Scientist: The target is an HBS1-like protein N-terminal domain-containing protein from Dikarya, possibly a single domain of it: MAPFNDDDLADYDNSAGEEEFVEDSLNDEEYDKLYETLPKLKELMASYNNSINEMALKEALYFNYYELSDAIEELKSKFPKKKETEQRGL

The starting design is an 87-residue minibinder: NLLMRILKEASPYDRRMILRHLAMIYLLMREIGRVARSRELMRRLRKLFEKAMRKGKTPEKMRRQLFRYHKFARFILRKVREAAAAQ

Predicted starting complex, target first:
């Protein structure tokens, strides 16, 4: 029988206050989910604001359990709607 | 007291997500308690939760602190289940 590892709680406590997204810290399942949802989020945000940096898009997915509607809601609270360029004329 | 102030100030989005995280954390902590049967582990987990709550000075910070704790609680549940299965 292996007792619960105290290092796990200490590791959490030592990084407490760090509510940051770090892509390299994702496990395989999270990484796959991130890259599955990222292009969908880019497409859904294109008519609202197509200039949001990719890190902000990834953070919104991460902190919203990779749920597109919640990520979009967060992004709209943080970024303004951009004026439309002449997409059809370009 | 801090939580009540945060929920009053929160946007509908922040309020919904904070409450979602809290509900998920509650269920996870209850399950960890059932599986681990360790008063010391639960004491430490509650202390860490209270510490996380104190860092949530704004609705967004509270939402992110609770998200982080929620992921931690899921990890702990996996660990205690693995330990129980090895018995």
């Amino acid at each position: 029988m292996a007792p619960f590892n105290d290092d796990d709680l200490a590791d959490y406590d030592n990084s407490a206050g760090e509510e940051e997204f770090v892509e390299d810290s994702l496990n395989d399942e999270e990484y796959d989910k991130l890259y599955e949802t990222l292009p969908k989020l880019k497409e859904l945000m294109a008519s609202y604001n197509n200039s949001i940096n990719e890190m902000a898009l990834k953070e919104a997915l991460y902190f919203n359990y990779y749920e597109l509607s919640d990520a979009i809601e967060e992004l709209k609270s943080k970024f303004p709607k951009k004026k439309e360029t002449e997409q059809r004329g370009l | 007291n801090l939580l009540m102030r945060i929920l009053k100030e929160a946007s509908p989005y922040d309020r919904r997500m904070i409450l979602r995280h809290l509900a998920m954390i509650y269920l996870l902590m209850r399950e960890i308690g059932r599986v681990a049967r360790s008063r010391e582990l639960m004491r430490r987990l509650r202390k860490l939760f209270e510490k996380a709550m104190r860092k949530g000075k704004t609705p967004e910070k509270m939402r992110r602190q609770l998200f982080r704790y929620h992921k931690f609680a899921r990890f702990i549940l996996r660990k205690v289940r693995e330990a129980a299965a090895a018995q």

What does the site look like?

Colleague: It is largely acidic, with nonpolar patches. Binder helices 3 and 4 meet target F4, L9 and Y12, which lie among D6, D8 and D13. Helices 2 and 4 meet target Y62, F63 and Y65, along with D70, E73 and E74. Nothing here is measured; all structures and effects on binding are computed. Each trial modifies the baseline, meaning the best design so far.

Scientist: Is the R64Y variant a stronger or weaker binder than the starting design?

Colleague: Weaker, by prediction. Binder R64, in helix 4, rests against target F63 and forms a salt bridge with E74, despite the nearby positive K78. Tyrosine cannot supply that bridge, a plausible cost, though the variant has no reliable pose to check.

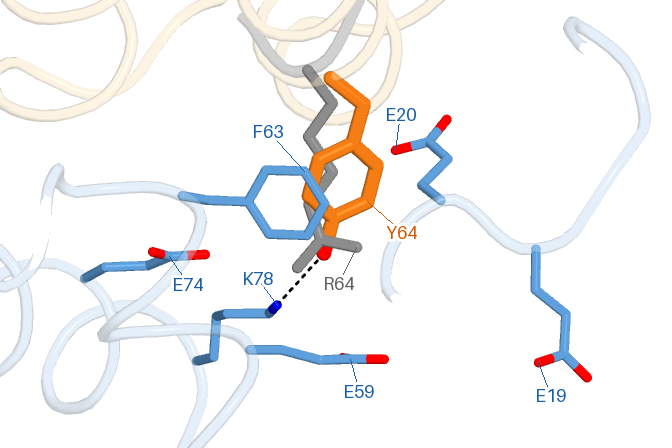
R64Y, with the old side chain gray, the new one orange, and target residues including F63, E74 and K78 blue. Throughout, dashed lines are the polar contacts of just the one model drawn; the text counts only contacts that most of the models share.

Scientist: How would you rate H70A with K71R?

Colleague: Most likely harmful to predicted binding. In helix 4, H70 lies against target Y65 and hydrogen-bonds to it, while binder K71 engages target E30 and Y62. Alanine removes the ring whereas arginine keeps the charge, so H70A is the likelier culprit, but the pose is uncertain and the substitutions come together.

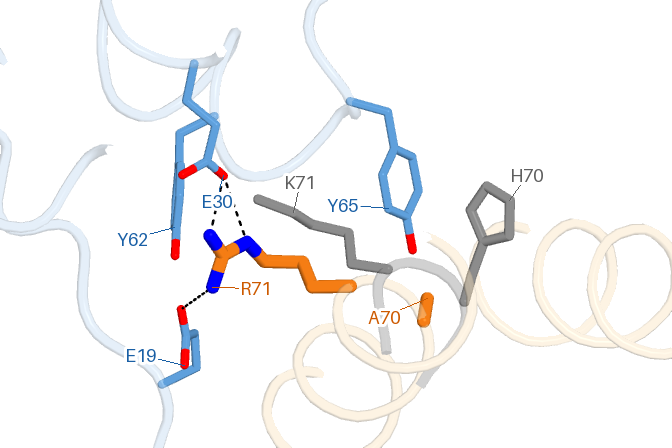
H70A and K71R near target E19, E30, Y62 and Y65.

Scientist: Is binding preserved, improved or reduced following F67Q and I76T?

Colleague: Greatly reduced, in the prediction. These helix 4 residues cover separate patches: F67 meets target Y62, F63 and Y65, and I76 meets target F4. Polar replacements probably suit those aromatic surfaces poorly, although the new contacts cannot be assigned.

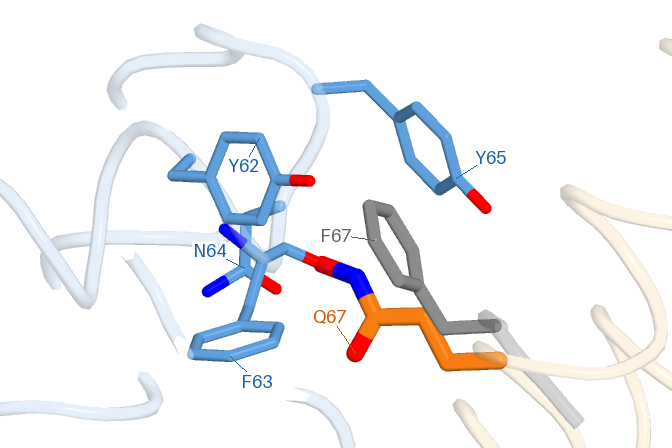
F67Q beside target Y62, F63, N64 and Y65.

Scientist: Could E60F with R63Y boost binding?

Colleague: No, predicted binding falls sharply. On helix 4, E60 pairs with target K78, though close to the like-charged E74, and R63 pairs with that E74. The variant's placement is unclear, but neither aromatic side chain can form a salt bridge, which may explain the drop.

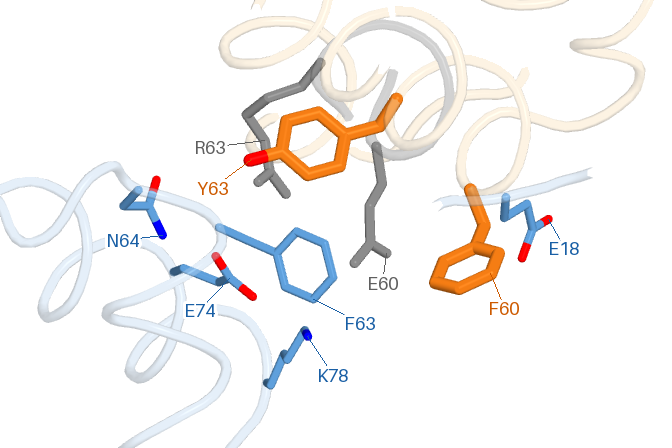
E60F and R63Y near target F63, N64, E74 and K78.

Scientist: Are R44E and E60R predicted to strengthen or weaken binding?

Colleague: To weaken it. Position 44, in helix 3, still touches target L9 but loses its salt bridge to D6. Binder R60 finds no lasting partner in place of target K78, and binder V80 leaves target F4. Both charge reversals seem to mismatch their surroundings.

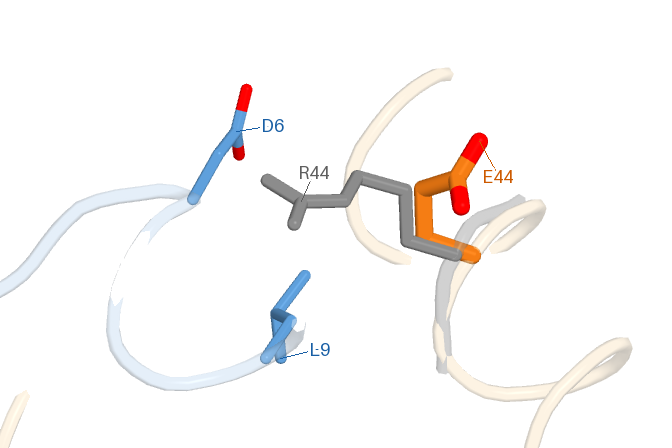
R44E beside target D6 and L9.

Scientist: Does the variant with E60N and Q87F lose affinity?

Colleague: Yes, it is expected to. Neutral asparagine gives up the salt bridge to target K78, while Q87, at the binder's tip, only grazes target M1 to begin with. That points tentatively to position 60, without a trustworthy pose to confirm it.

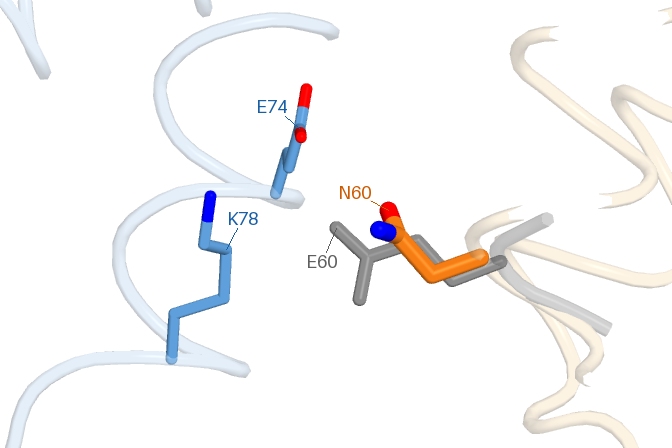
E60N beside target E74 and K78.

Scientist: Do R44L and K51Y make a stronger or weaker binder?

Colleague: A weaker one, as modelled. The original helix 3 residues form salt bridges with target D6 and D13. Leucine instead leans on target F4 and D8, and tyrosine on L9 and Y12, while binder R68 loses a hydrogen bond to target Y12. The new packing apparently cannot repay those losses.

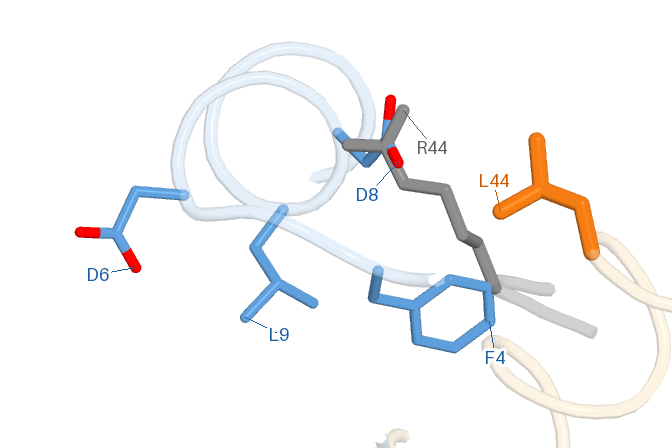
R44L among target F4, D6, D8 and L9.

Scientist: How do R20W and F72M rate?

Colleague: Most likely very harmful, going by the prediction. R20, in helix 2, pairs with target E67 and D70, and F72, in helix 4, sits against target L9 and Y12. Losing either the charge or the ring could matter, and no dependable pose separates them.

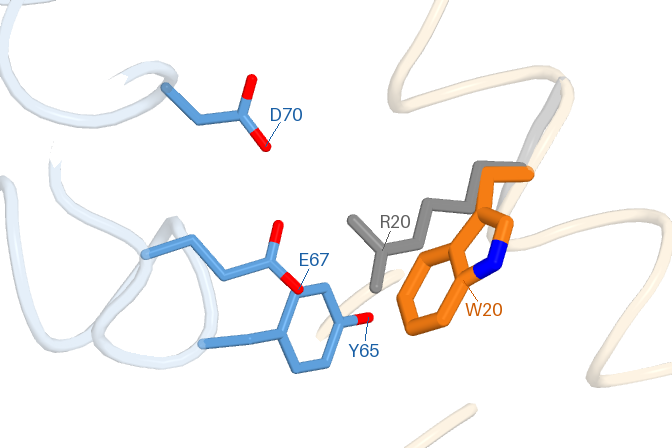
R20W, with the variant laid onto the earlier design's pose, near target Y65, E67 and D70.

Scientist: Is binding preserved, improved or reduced after F75R?

Colleague: Predicted binding is preserved. F75, in helix 4, lies against target D8. Arginine offers a complementary charge but only brushes that aspartate, while binder K79 gains contact with it. The starting design remains the baseline.

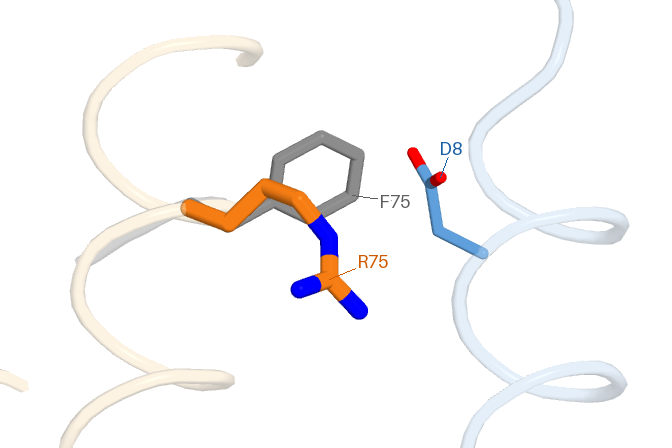
F75R beside target D8.

Scientist: Could H21N with F75K boost binding?

Colleague: Yes, a boost is predicted, and this becomes the baseline. In helix 2, N21 keeps histidine's hydrogen bond and packing with target Y65. K75 forms the salt bridge to target D8 that arginine misses. Binder K79 also reaches D8, while binder R68 loses a hydrogen bond to target Y12. The new bridge is an appealing explanation, but neither substitution is isolated.

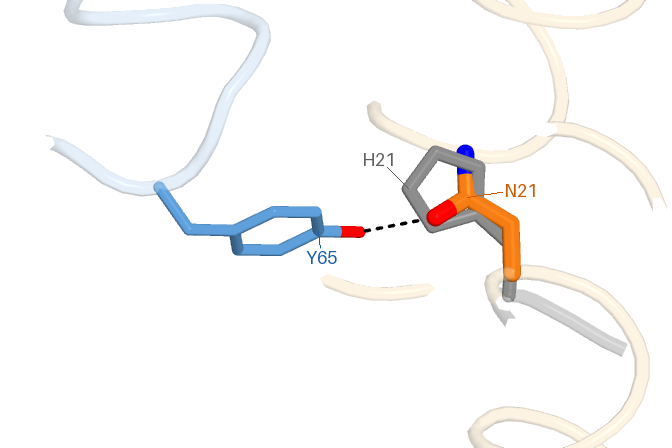
H21N beside target Y65.

Scientist: Is Y69F predicted to strengthen or weaken binding?

Colleague: Neither; it stays about the same, so the substitution is not kept. Both rings touch target Y12 from helix 4, suggesting the hydroxyl is dispensable. Binder F72 also gains contact with target D8.

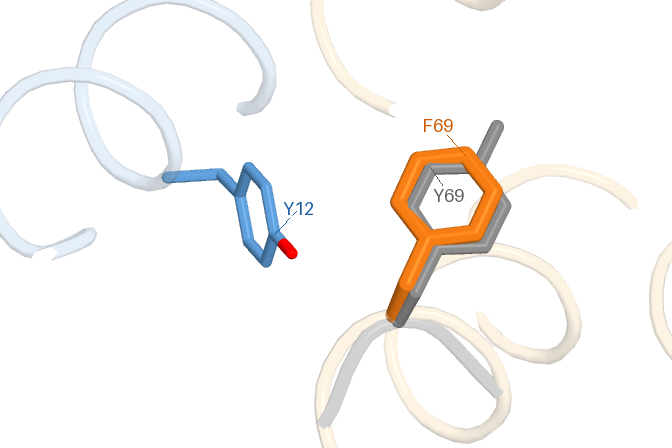
Y69F beside target Y12.

Scientist: Does the variant with Y13F and K71R lose affinity?

Colleague: No, it gains computed affinity, and both are carried forward. In helix 2, F13 gives up tyrosine's hydrogen bond to target N64 but lies against D70 as well as E73 and E74. R71 keeps the salt bridge to target E30 and trades a hydrogen bond with Y62 for one with the S25 backbone, plausibly through its longer reach. Elsewhere, binder R68 meets target E18 and binder R64 loses its bridge to target E74. Either substitution could drive the gain.

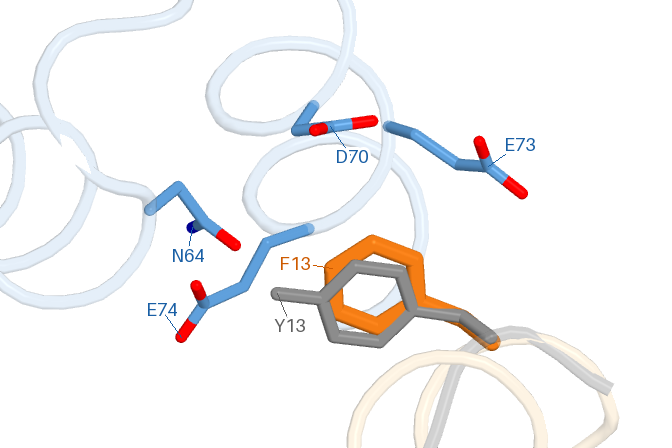
Y13F near target N64, D70, E73 and E74.

Scientist: Is M42F stronger or weaker than this baseline?

Colleague: About on par in the prediction, and it is not adopted. Neither side chain at this helix 3 position holds a contact with the target. Binder R64 regains target E74, while binder R68 loses target E18.

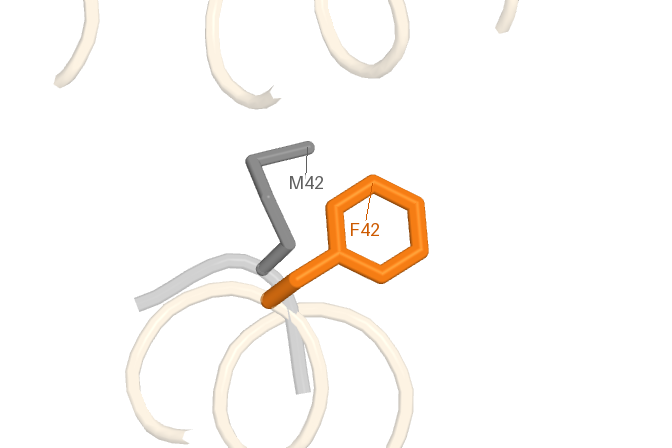
M42F, with no target residue close enough to draw.

Scientist: How would you rate R44K with F72L?

Colleague: Most likely neutral for modelled binding, so the baseline stands. Lysine keeps the salt bridge to target D6 and the contact with L9. Leucine still covers target L9 and Y12 and adds D8. Each seems able to do its predecessor's job.

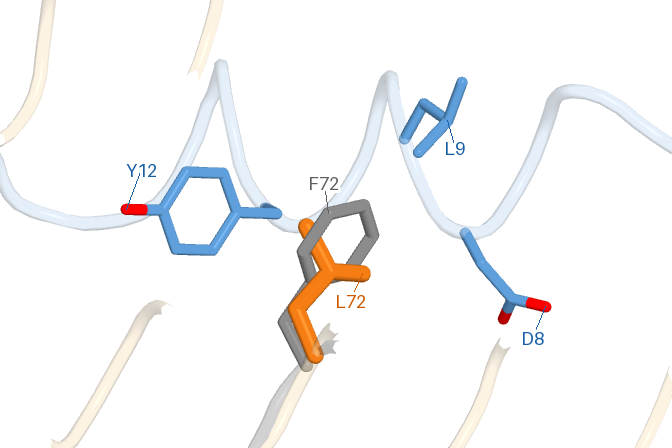
F72L beside target D8, L9 and Y12.

Scientist: Do R63Y and F72M preserve, improve or reduce binding?

Colleague: They reduce predicted binding greatly. Y63 merely skims target E74, where arginine makes a salt bridge. M72 retains target L9 and Y12, though packing shifts elsewhere. The lost bridge is the more visible cause, but both substitutions also appear in earlier large losses, and neither is tested alone.

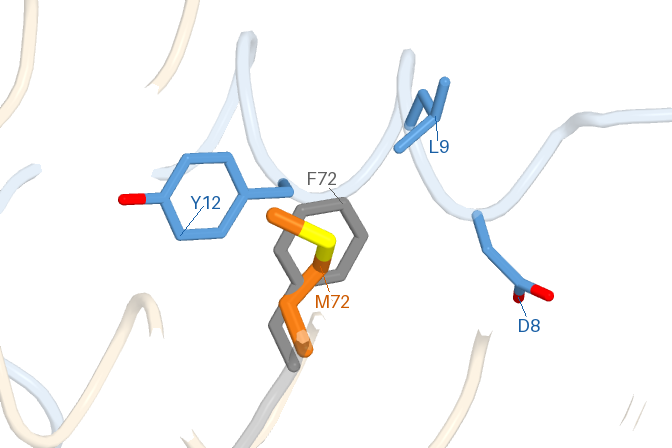
F72M beside target D8, L9 and Y12.

Scientist: Could R16N boost binding?

Colleague: No, it is expected to reduce it. R16, in helix 2, forms a salt bridge with target E73, whereas the shorter, neutral asparagine has no stable partner. New contacts elsewhere, including a hydrogen bond from binder R63 to target N64, apparently do not compensate.

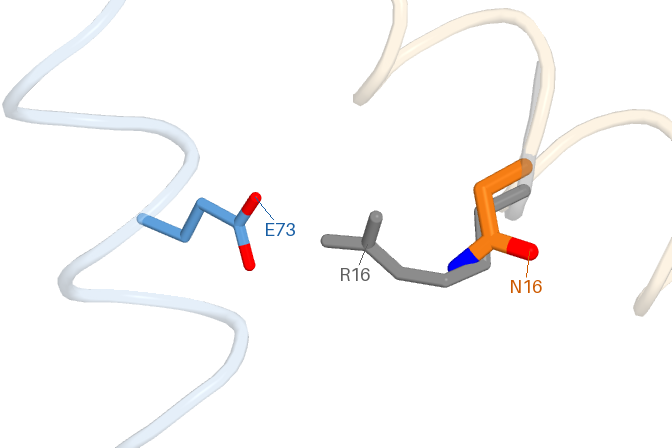
R16N beside target E73.

Scientist: Is affinity lost with Y69I and F72W?

Colleague: Yes, the computed loss is large. I69 no longer holds target Y12, and W72 keeps Y12 but leaves L9. Binder K75 also loses its bridge to target D8, and binder V80 its contact with target F4. A branched side chain near a bulkier ring may distort the fit along this stretch.

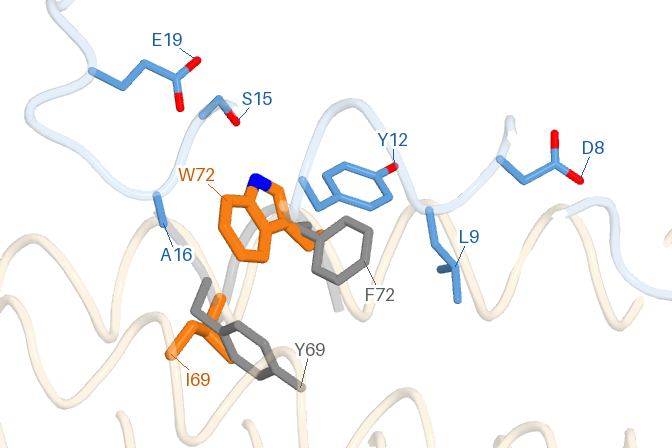
Y69I and F72W near target D8, L9, Y12 and S15.

Scientist: On the current baseline, does Y69F give a stronger or weaker binder?

Colleague: Stronger, by prediction, and it is kept. The ring still meets target Y12, and binder F72 gains target D8. The same changes accompany the earlier neutral result, so the contacts do not explain the difference. The background now includes Y13F and K71R, which may matter.

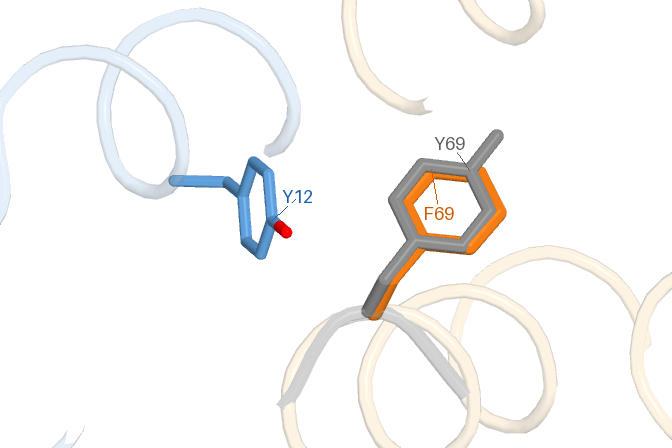
Y69F beside target Y12.

Scientist: Which design is best overall?

Colleague: That one, carrying Y13F, H21N, Y69F, K71R and F75K. It is predicted to bind far better than the start, with a confidently modelled interface: NLLMRILKEASPFDRRMILRNLAMIYLLMREIGRVARSRELMRRLRKLFEKAMRKGKTPEKMRRQLFRFHRFARKILRKVREAAAAQ

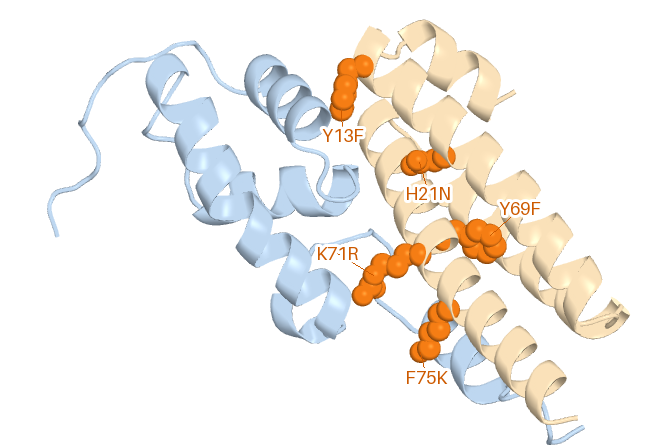
The final complex, with the target pale blue, the binder pale orange, and side chains that differ from the start as orange spheres.

Scientist: So what does this target want from a binder?

Colleague: The predictions favor nonpolar packing surrounded by complementary charges. Helix 4 supplies much of the packing: F67 against target Y62, F63 and Y65; F69 and F72 around target Y12; and I76 and V80 against target F4. Leucine appears tolerated at 72. Binder H70 adds a ring and a hydrogen bond at target Y65, and binder F13 lies across the target's acidic helix near E73.

Around these, they favor positive side chains at binder 16 and 20 for the target's D70 and E73 patch, 44 for D6, 51 for D13, 63 for E74, 71 for E30 and 75 for D8, where lysine forms the bridge and arginine does not. Arginine is also preferred to tyrosine at 64. Position 60 is the exception, with glutamate facing target K78.

They disfavor trading those salt bridges for neutral or reversed side chains, making 67 and 76 polar, trimming 70 to alanine, or combining isoleucine at 69 with tryptophan at 72. Methionine at 72 is suspect too. Most of that evidence comes from paired substitutions, so the clearest individual preferences are arginine at 16 and 64 and, in the final background, phenylalanine at 69.